Scientist: The target is the ribosome hibernation promoting factor from Myxococcota, possibly just one domain of it: MEIQHTAKDFELTDAIRGYAEEKFGKACSQLDGFSGIRLHLTYEQIGHSNHGDNQGCTAILFVPNSEPLKAEEATSDLYATIDAAAKDIERQVRRYREKHIERQQRGG

The starting binder is a nanobody: QVQLVESGGGLVQAGGSLRLSCAASRSIDNIIAMGWYRQAPGKQRELVADILIFGSTGYADSVKGRFTIARDNAKNTAYLQMNSLKPEDTAVYYCNALLIRRRVVDLWGQGTQVTVSS

Structure prediction before any mutation:
Amino acid sequence: MEIQHTAKDFELTDAIRGYAEEKFGKACSQLDGFSGIRLHLTYEQIGHSNHGDNQGCTAILFVPNSEPLKAEEATSDLYATIDAAAKDIERQVRRYREKHIERQQRGG
Amino acid sequence: QVQLVESGGGLVQAGGSLRLSCAASRSIDNIIAMGWYRQAPGKQRELVADILIFGSTGYADSVKGRFTIARDNAKNTAYLQMNSLKPEDTAVYYCNALLIRRRVVDLWGQGTQVTVSS
């Protein structure tokens, strides 16, 4: 799975990248064997303060034959935000896979 | 108020080719992907192809090997080259641009008709 990271006025460390890739890799594991799976992650500090739910993560998962699956989360802790976004994507991936198993193929 | 404008649709015989273009009415910041969708009468809108800002592409199974999506990075313009057209490709084709400002926003064109005759 190809993962693209984008940060908006935000320092994206190697630790954050690695954590996100592990969590989203697991969240999307039910799509093994699908082609054209691509994930775009955007990280943002929302507003001007270091207080409140200002650590945002937007995940957009591009899947075959369907509109992208989208998760937008924000909490006070970026790692918790990533966890929440990955969990949301995992739920959507499960629904997507169930729907597309019915049309999978048999044609070959 | 950015608008997406499709062009290049029309009537073509089976086996023929068309090239669809989609251009934004002005420069757009924060685009992460552009894509093409289609809707035939009585059917749901379906993804045809998409392309991420850095070049990664995806295709519907029904068009793989026949259609090619490309993007002009300088103008936020997407192209869909459609080869070996079949009557079942007949549909209204819609351009989409996906961008992130504070939230995810989809921009849609008004659509262009593609009709493939036997």

How does it sit?

Colleague: It lies across the target's strands and a neighboring loop. Numbering sequentially along each chain, binder I32, A33, L52, L98, I100 and V104 cover a patch including target H40, T58, I60 and F62. Binder D50 and D106 form salt bridges with target R38 and K70, while the framework meets target N65, S66 and E67. All structures and binding changes here are computed predictions, not measurements.

Scientist: Binder G58, in CDR2, only grazes target R38. Is G58Y predicted to improve on the running best?

Colleague: No, it is roughly equal. The tyrosine packs against target P64 and hydrogen-bonds to N65, but binder L47, S56 and D61 each lose a contact. Gains and losses probably cancel, and the glycine stays.

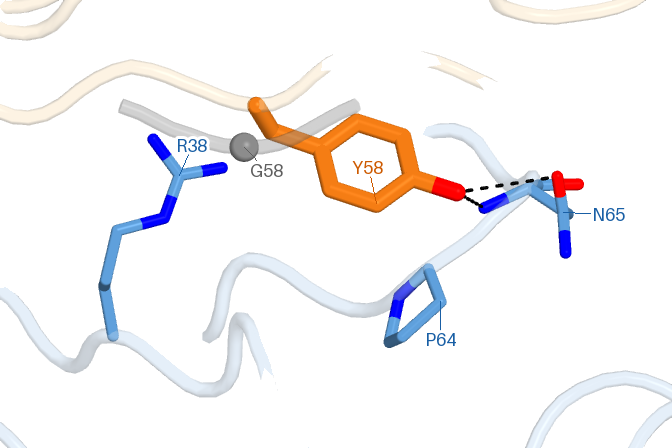
G58Y near target R38, P64 and N65, with the old side chain gray, the new one orange and target residues blue. Each close-up shows one of several predicted models, with close polar atoms joined by dashes; the description keeps to bonds found in a majority of the models.

Scientist: In CDR2, F54 rests on target Q4, and S56 hydrogen-bonds to E2 and lies against R38. In CDR3, R103 pairs with target E72. Does F54R/S56V/R103N leave predicted affinity intact?

Colleague: No, it drops. R54 keeps Q4 and adds a hydrogen bond to the target's H5 backbone, but V56 cannot hydrogen-bond to E2, and N103 loses the salt bridge. Either loss could contribute.

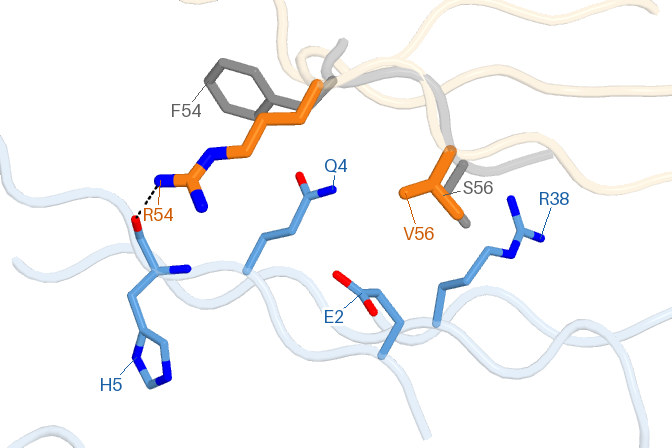
S56V and F54R with target E2, Q4, H5 and R38.

Scientist: V104, in CDR3, packs against target I60, K70 and E72, with a backbone hydrogen bond to E72. Would V104I be expected to bind better or worse?

Colleague: Better, so it becomes the running best. Isoleucine keeps those contacts and also reaches target T58. Its extra carbon probably fills spare room while preserving the branched shape that suits a strand.

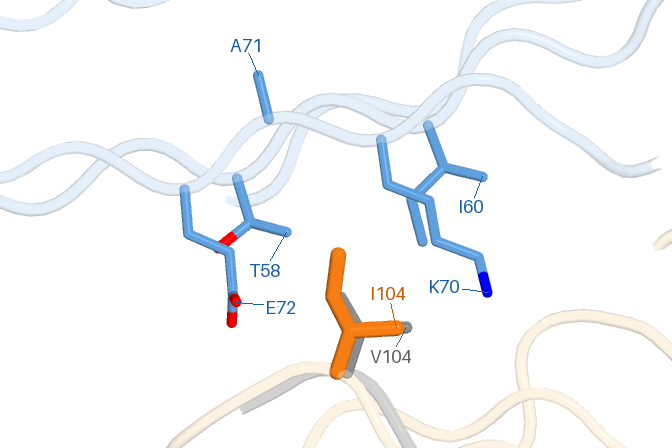
V104I with target T58, I60, K70, A71 and E72.

Scientist: Binder S56 still holds target E2 and R38. In CDR3, R101 brushes target K8 and E44, and R103 now only skims E72. Is S56R/R101G/R103K a predicted improvement?

Colleague: No, a large step backward. The variant has no reliable modelled placement, so contacts cannot explain it.

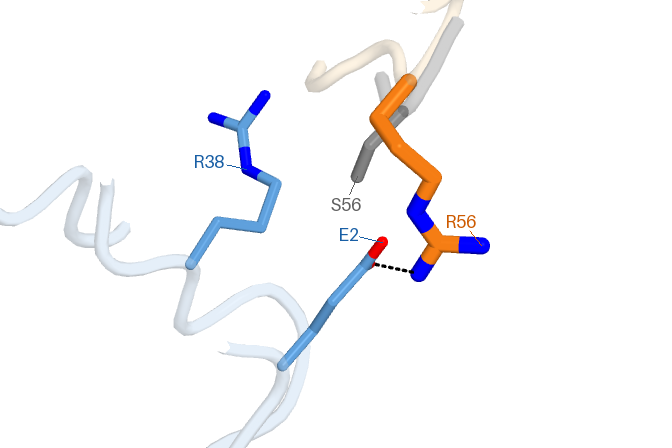
S56R with target E2 and R38.

Scientist: Does S56R alone, replacing that serine beside target E2 and R38, preserve predicted affinity?

Colleague: No, it drops sharply, even though the arginine forms a salt bridge with E2 and packs against both residues. A long, positive side chain may sit poorly beside target R38. This mutation could be enough to account for the previous result.

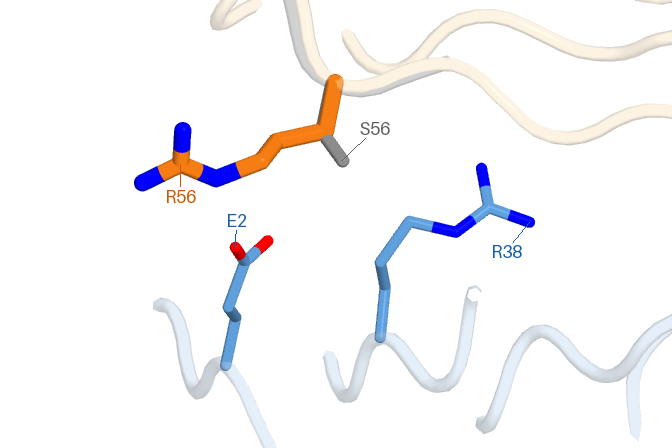
S56R on its own, with target E2 and R38.

Scientist: Binder D50 pairs with target R38, L52 lies against R38 and F62, and D106 pairs with K70. Would D50K/L52R/D106T bind better or worse in the predictions?

Colleague: Far worse, with no dependable pose. Removing both acids and placing two positive charges near R38 plausibly turns attraction into repulsion, though the individual effects are unresolved.

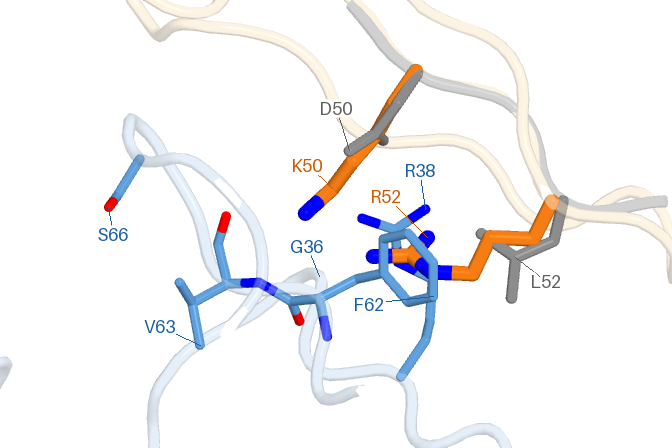
L52R and D50K laid onto the earlier design's pose, with target G36, R38, F62, V63 and S66.

Scientist: Back at binder G58, with its glancing contact with target R38, is G58A predicted to be an improvement?

Colleague: No, about equal, so glycine remains. Alanine also just grazes R38. Binder S56 trades packing on R38 for a backbone hydrogen bond, and D61 loses a hydrogen bond to target N65. Position 58 seems tolerant of both small and large residues.

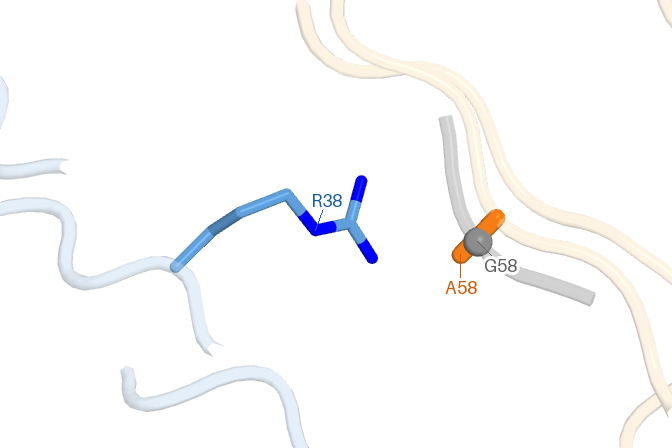
G58A beside target R38.

Scientist: I32, in CDR1, sits on target H40 and I60. Binder D50 bridges to R38, which T57 hardly meets. Does I32L/D50G/T57V leave expected affinity intact?

Colleague: No, it falls steeply, and the binder's placement becomes uncertain. Losing the D50 salt bridge is a reasonable suspect, but the other mutations may contribute.

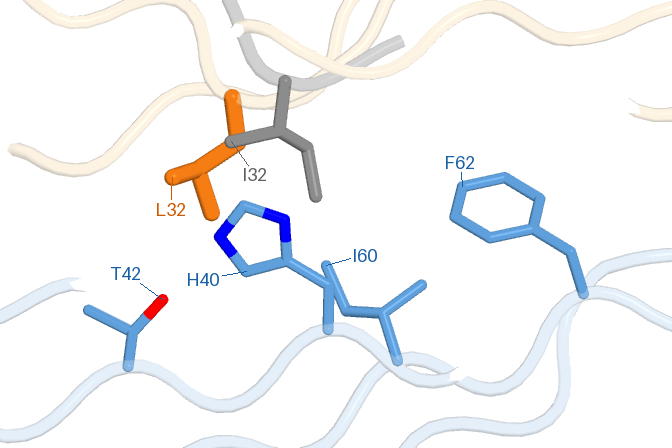
I32L with target H40, T42, I60 and F62.

Scientist: I31, in CDR1, has no consistent target contact. In CDR3, L98 now packs against target I60, and I100 against T58 and I60. Would I31L/L98I/I100L be predicted to bind better or worse?

Colleague: Better, and it is the new running best. Binder I98 meets target F62 and P68, while L100 rests on T42 and T58 and makes a backbone hydrogen bond to K8. L31 still has no lasting contact. Different branching may fit CDR3 more closely to the sheet, but no single mutation can take the credit.

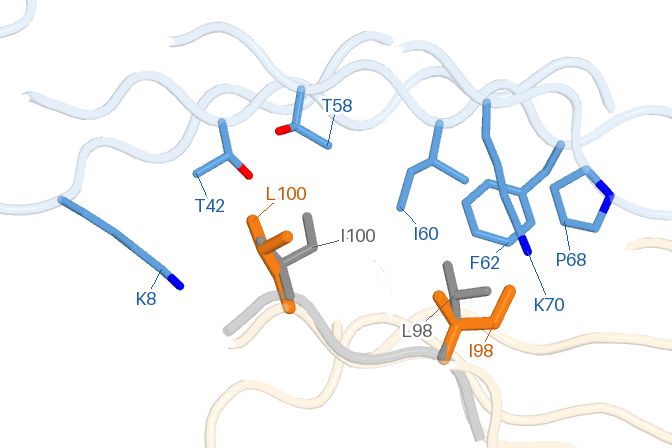
I100L and L98I with target K8, T42, T58, I60, F62, P68 and K70.

Scientist: Binder S56 contacts target E2 and R38, G58 skims R38, and L100 holds K8, T42 and T58. Is S56R/G58L/L100A a predicted improvement?

Colleague: No, a large step backward, without a trustworthy pose. S56R is already harmful alone, and alanine at 100 probably gives up packing as well.

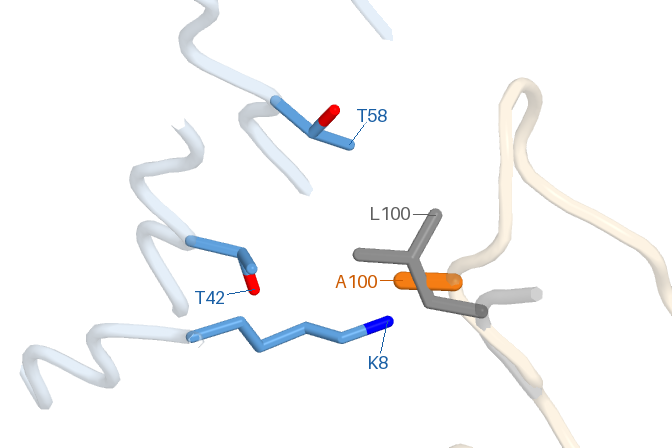
L100A with target K8, T42 and T58.

Scientist: Binder N30 and R101 both brush target K8, and I32 now covers H40, I60 and F62. Does N30M/I32M/R101V preserve predicted affinity?

Colleague: No, it drops sharply. M30 only grazes target T6 and T42, and M32 keeps H40 and I60 but loses F62. Binder I98 loses F62 too, and framework L47 and K64 let go of target N65 and S35. V101 gains a backbone hydrogen bond to K8, and F54 reaches H40, but these apparently cannot offset the losses.

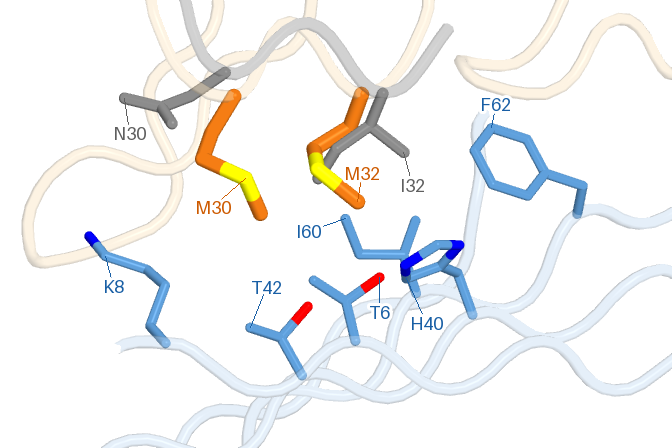
I32M and N30M with target T6, K8, H40, T42, I60 and F62.

Scientist: With binder I32 on target H40, I60 and F62, S56 on E2 and R38, and T57 just brushing R38, would I32S/S56L/T57E be expected to bind better or worse?

Colleague: Worse. S32 hydrogen-bonds to H40 but gives up the nonpolar packing. L56 lies against E2 and R38, gaining a backbone hydrogen bond to R38 but losing the bond to E2, and E57 forms no salt bridge. Binder L100 shifts from T42 to I60, and K64 loses S35. Leaving target F62 less covered may be part of the cost.

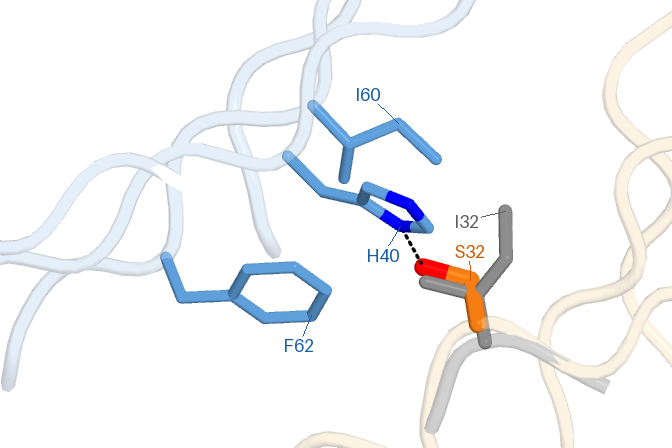
I32S with target H40, I60 and F62.

Scientist: Consider binder I32 on that same patch, D50 paired with target R38, and R103 lightly touching E72. Is I32Y/D50S/R103Y predicted to improve on the running best?

Colleague: No, it is far worse, and no pose is convincing. Tyrosine may crowd the patch, and serine cannot balance R38's charge, but both explanations are inferences.

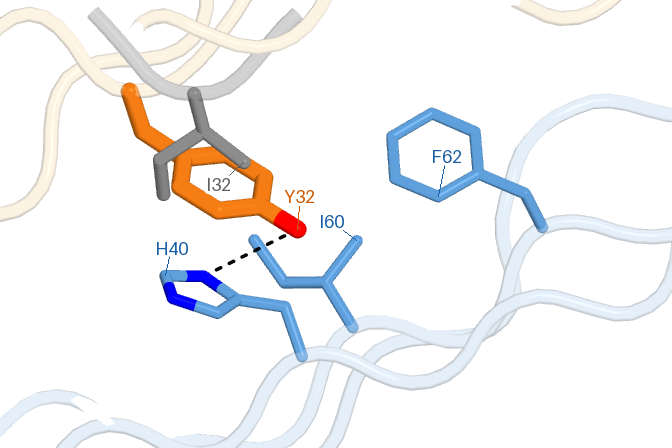
I32Y with target H40, I60 and F62.

Scientist: Binder I98 contacts target F62 and P68, I104 spans T58, I60, K70 and E72, and D106 pairs with K70. Does I98L/I104V/D106S leave predicted affinity intact?

Colleague: No, it falls steeply. L98 trades P68 for I60, both V104 and L100 lose target T58, and S106 scarcely reaches K70. Reversing the favorable V104I mutation probably contributes, and so may the broken salt bridge.

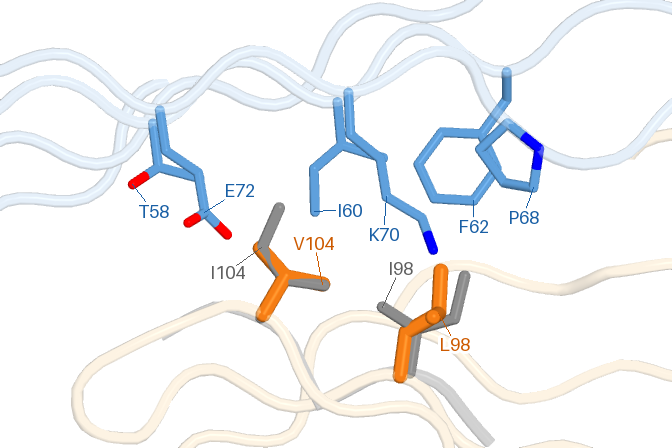
I104V and I98L with target T58, I60, F62, P68, K70 and E72.

Scientist: L52, in CDR2, packs against target R38 and F62. Would L52W be predicted to bind better or worse?

Colleague: Far worse. Tryptophan keeps both contacts and adds target L39 and H40, while binder D50 gains F62. However, binder L47 loses N65 and I98 loses P68. The bulky ring may push the binder away from that loop, so more local contact need not mean a better fit.

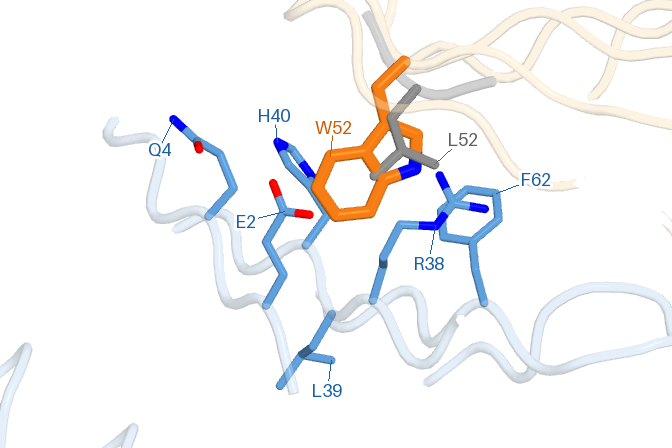
L52W with target E2, Q4, R38, L39, H40 and F62.

Scientist: Binder I32 covers target H40, I60 and F62, L100 meets K8, T42 and T58, and D106 bridges to K70. Is I32D/L100Y/D106E a predicted improvement?

Colleague: No, a large step backward, with the binding position unresolved. An acid on the largely nonpolar patch could be costly, as could tyrosine's bulk or glutamate's extra length.

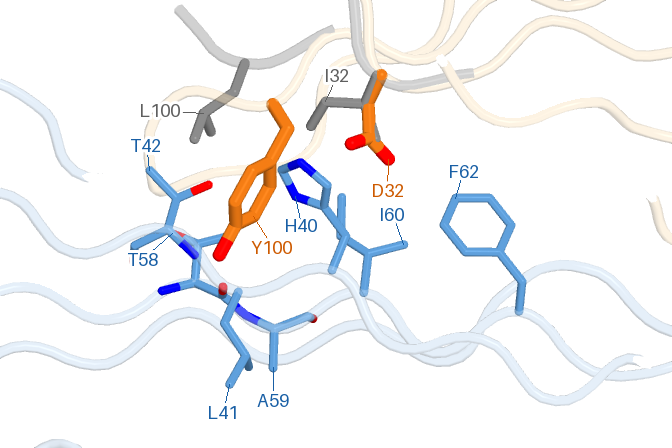
L100Y and I32D laid onto the earlier design's pose, with target H40, L41, T42, T58, A59, I60 and F62.

Scientist: Which design is best overall?

Colleague: The one carrying I31L/L98I/I100L/V104I, which has a confidently modelled interface and is predicted to bind far better than the start: QVQLVESGGGLVQAGGSLRLSCAASRSIDNLIAMGWYRQAPGKQRELVADILIFGSTGYADSVKGRFTIARDNAKNTAYLQMNSLKPEDTAVYYCNAILLRRRIVDLWGQGTQVTVSS

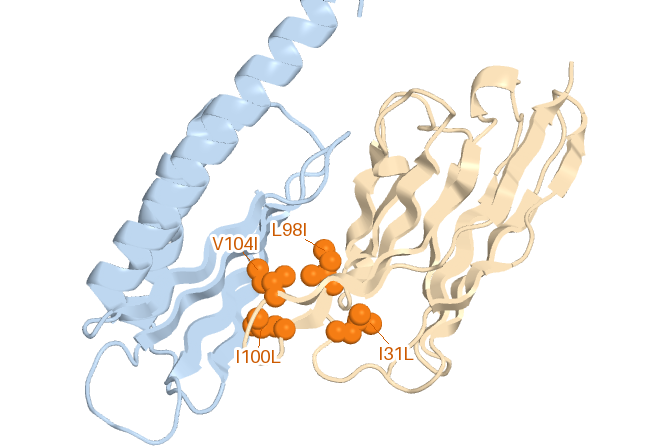
The whole final complex, with the target pale blue, the binder pale orange and side chains that differ from the start as orange spheres.

Scientist: What does this target want from a binder?

Colleague: The predictions favor medium-sized, branched nonpolar side chains over target H40, T42, T58, I60 and F62, supplied by binder I32, L52, I98, L100 and I104. Isoleucine at 104 is the one gain shown in isolation.

Around that core, they favor binder D50 and D106 opposite target R38 and K70, and a small hydrogen-bonding S56 beside E2. The best design also keeps framework contacts with target S35 and the N65 to E67 loop, while binder position 58 tolerates alanine or tyrosine without benefit.

The clearest things to avoid are arginine at 56 and tryptophan at 52. Every variant replacing I32, D50 or D106 also fares worse in the predictions, though always alongside other mutations, so the case for keeping them is less direct.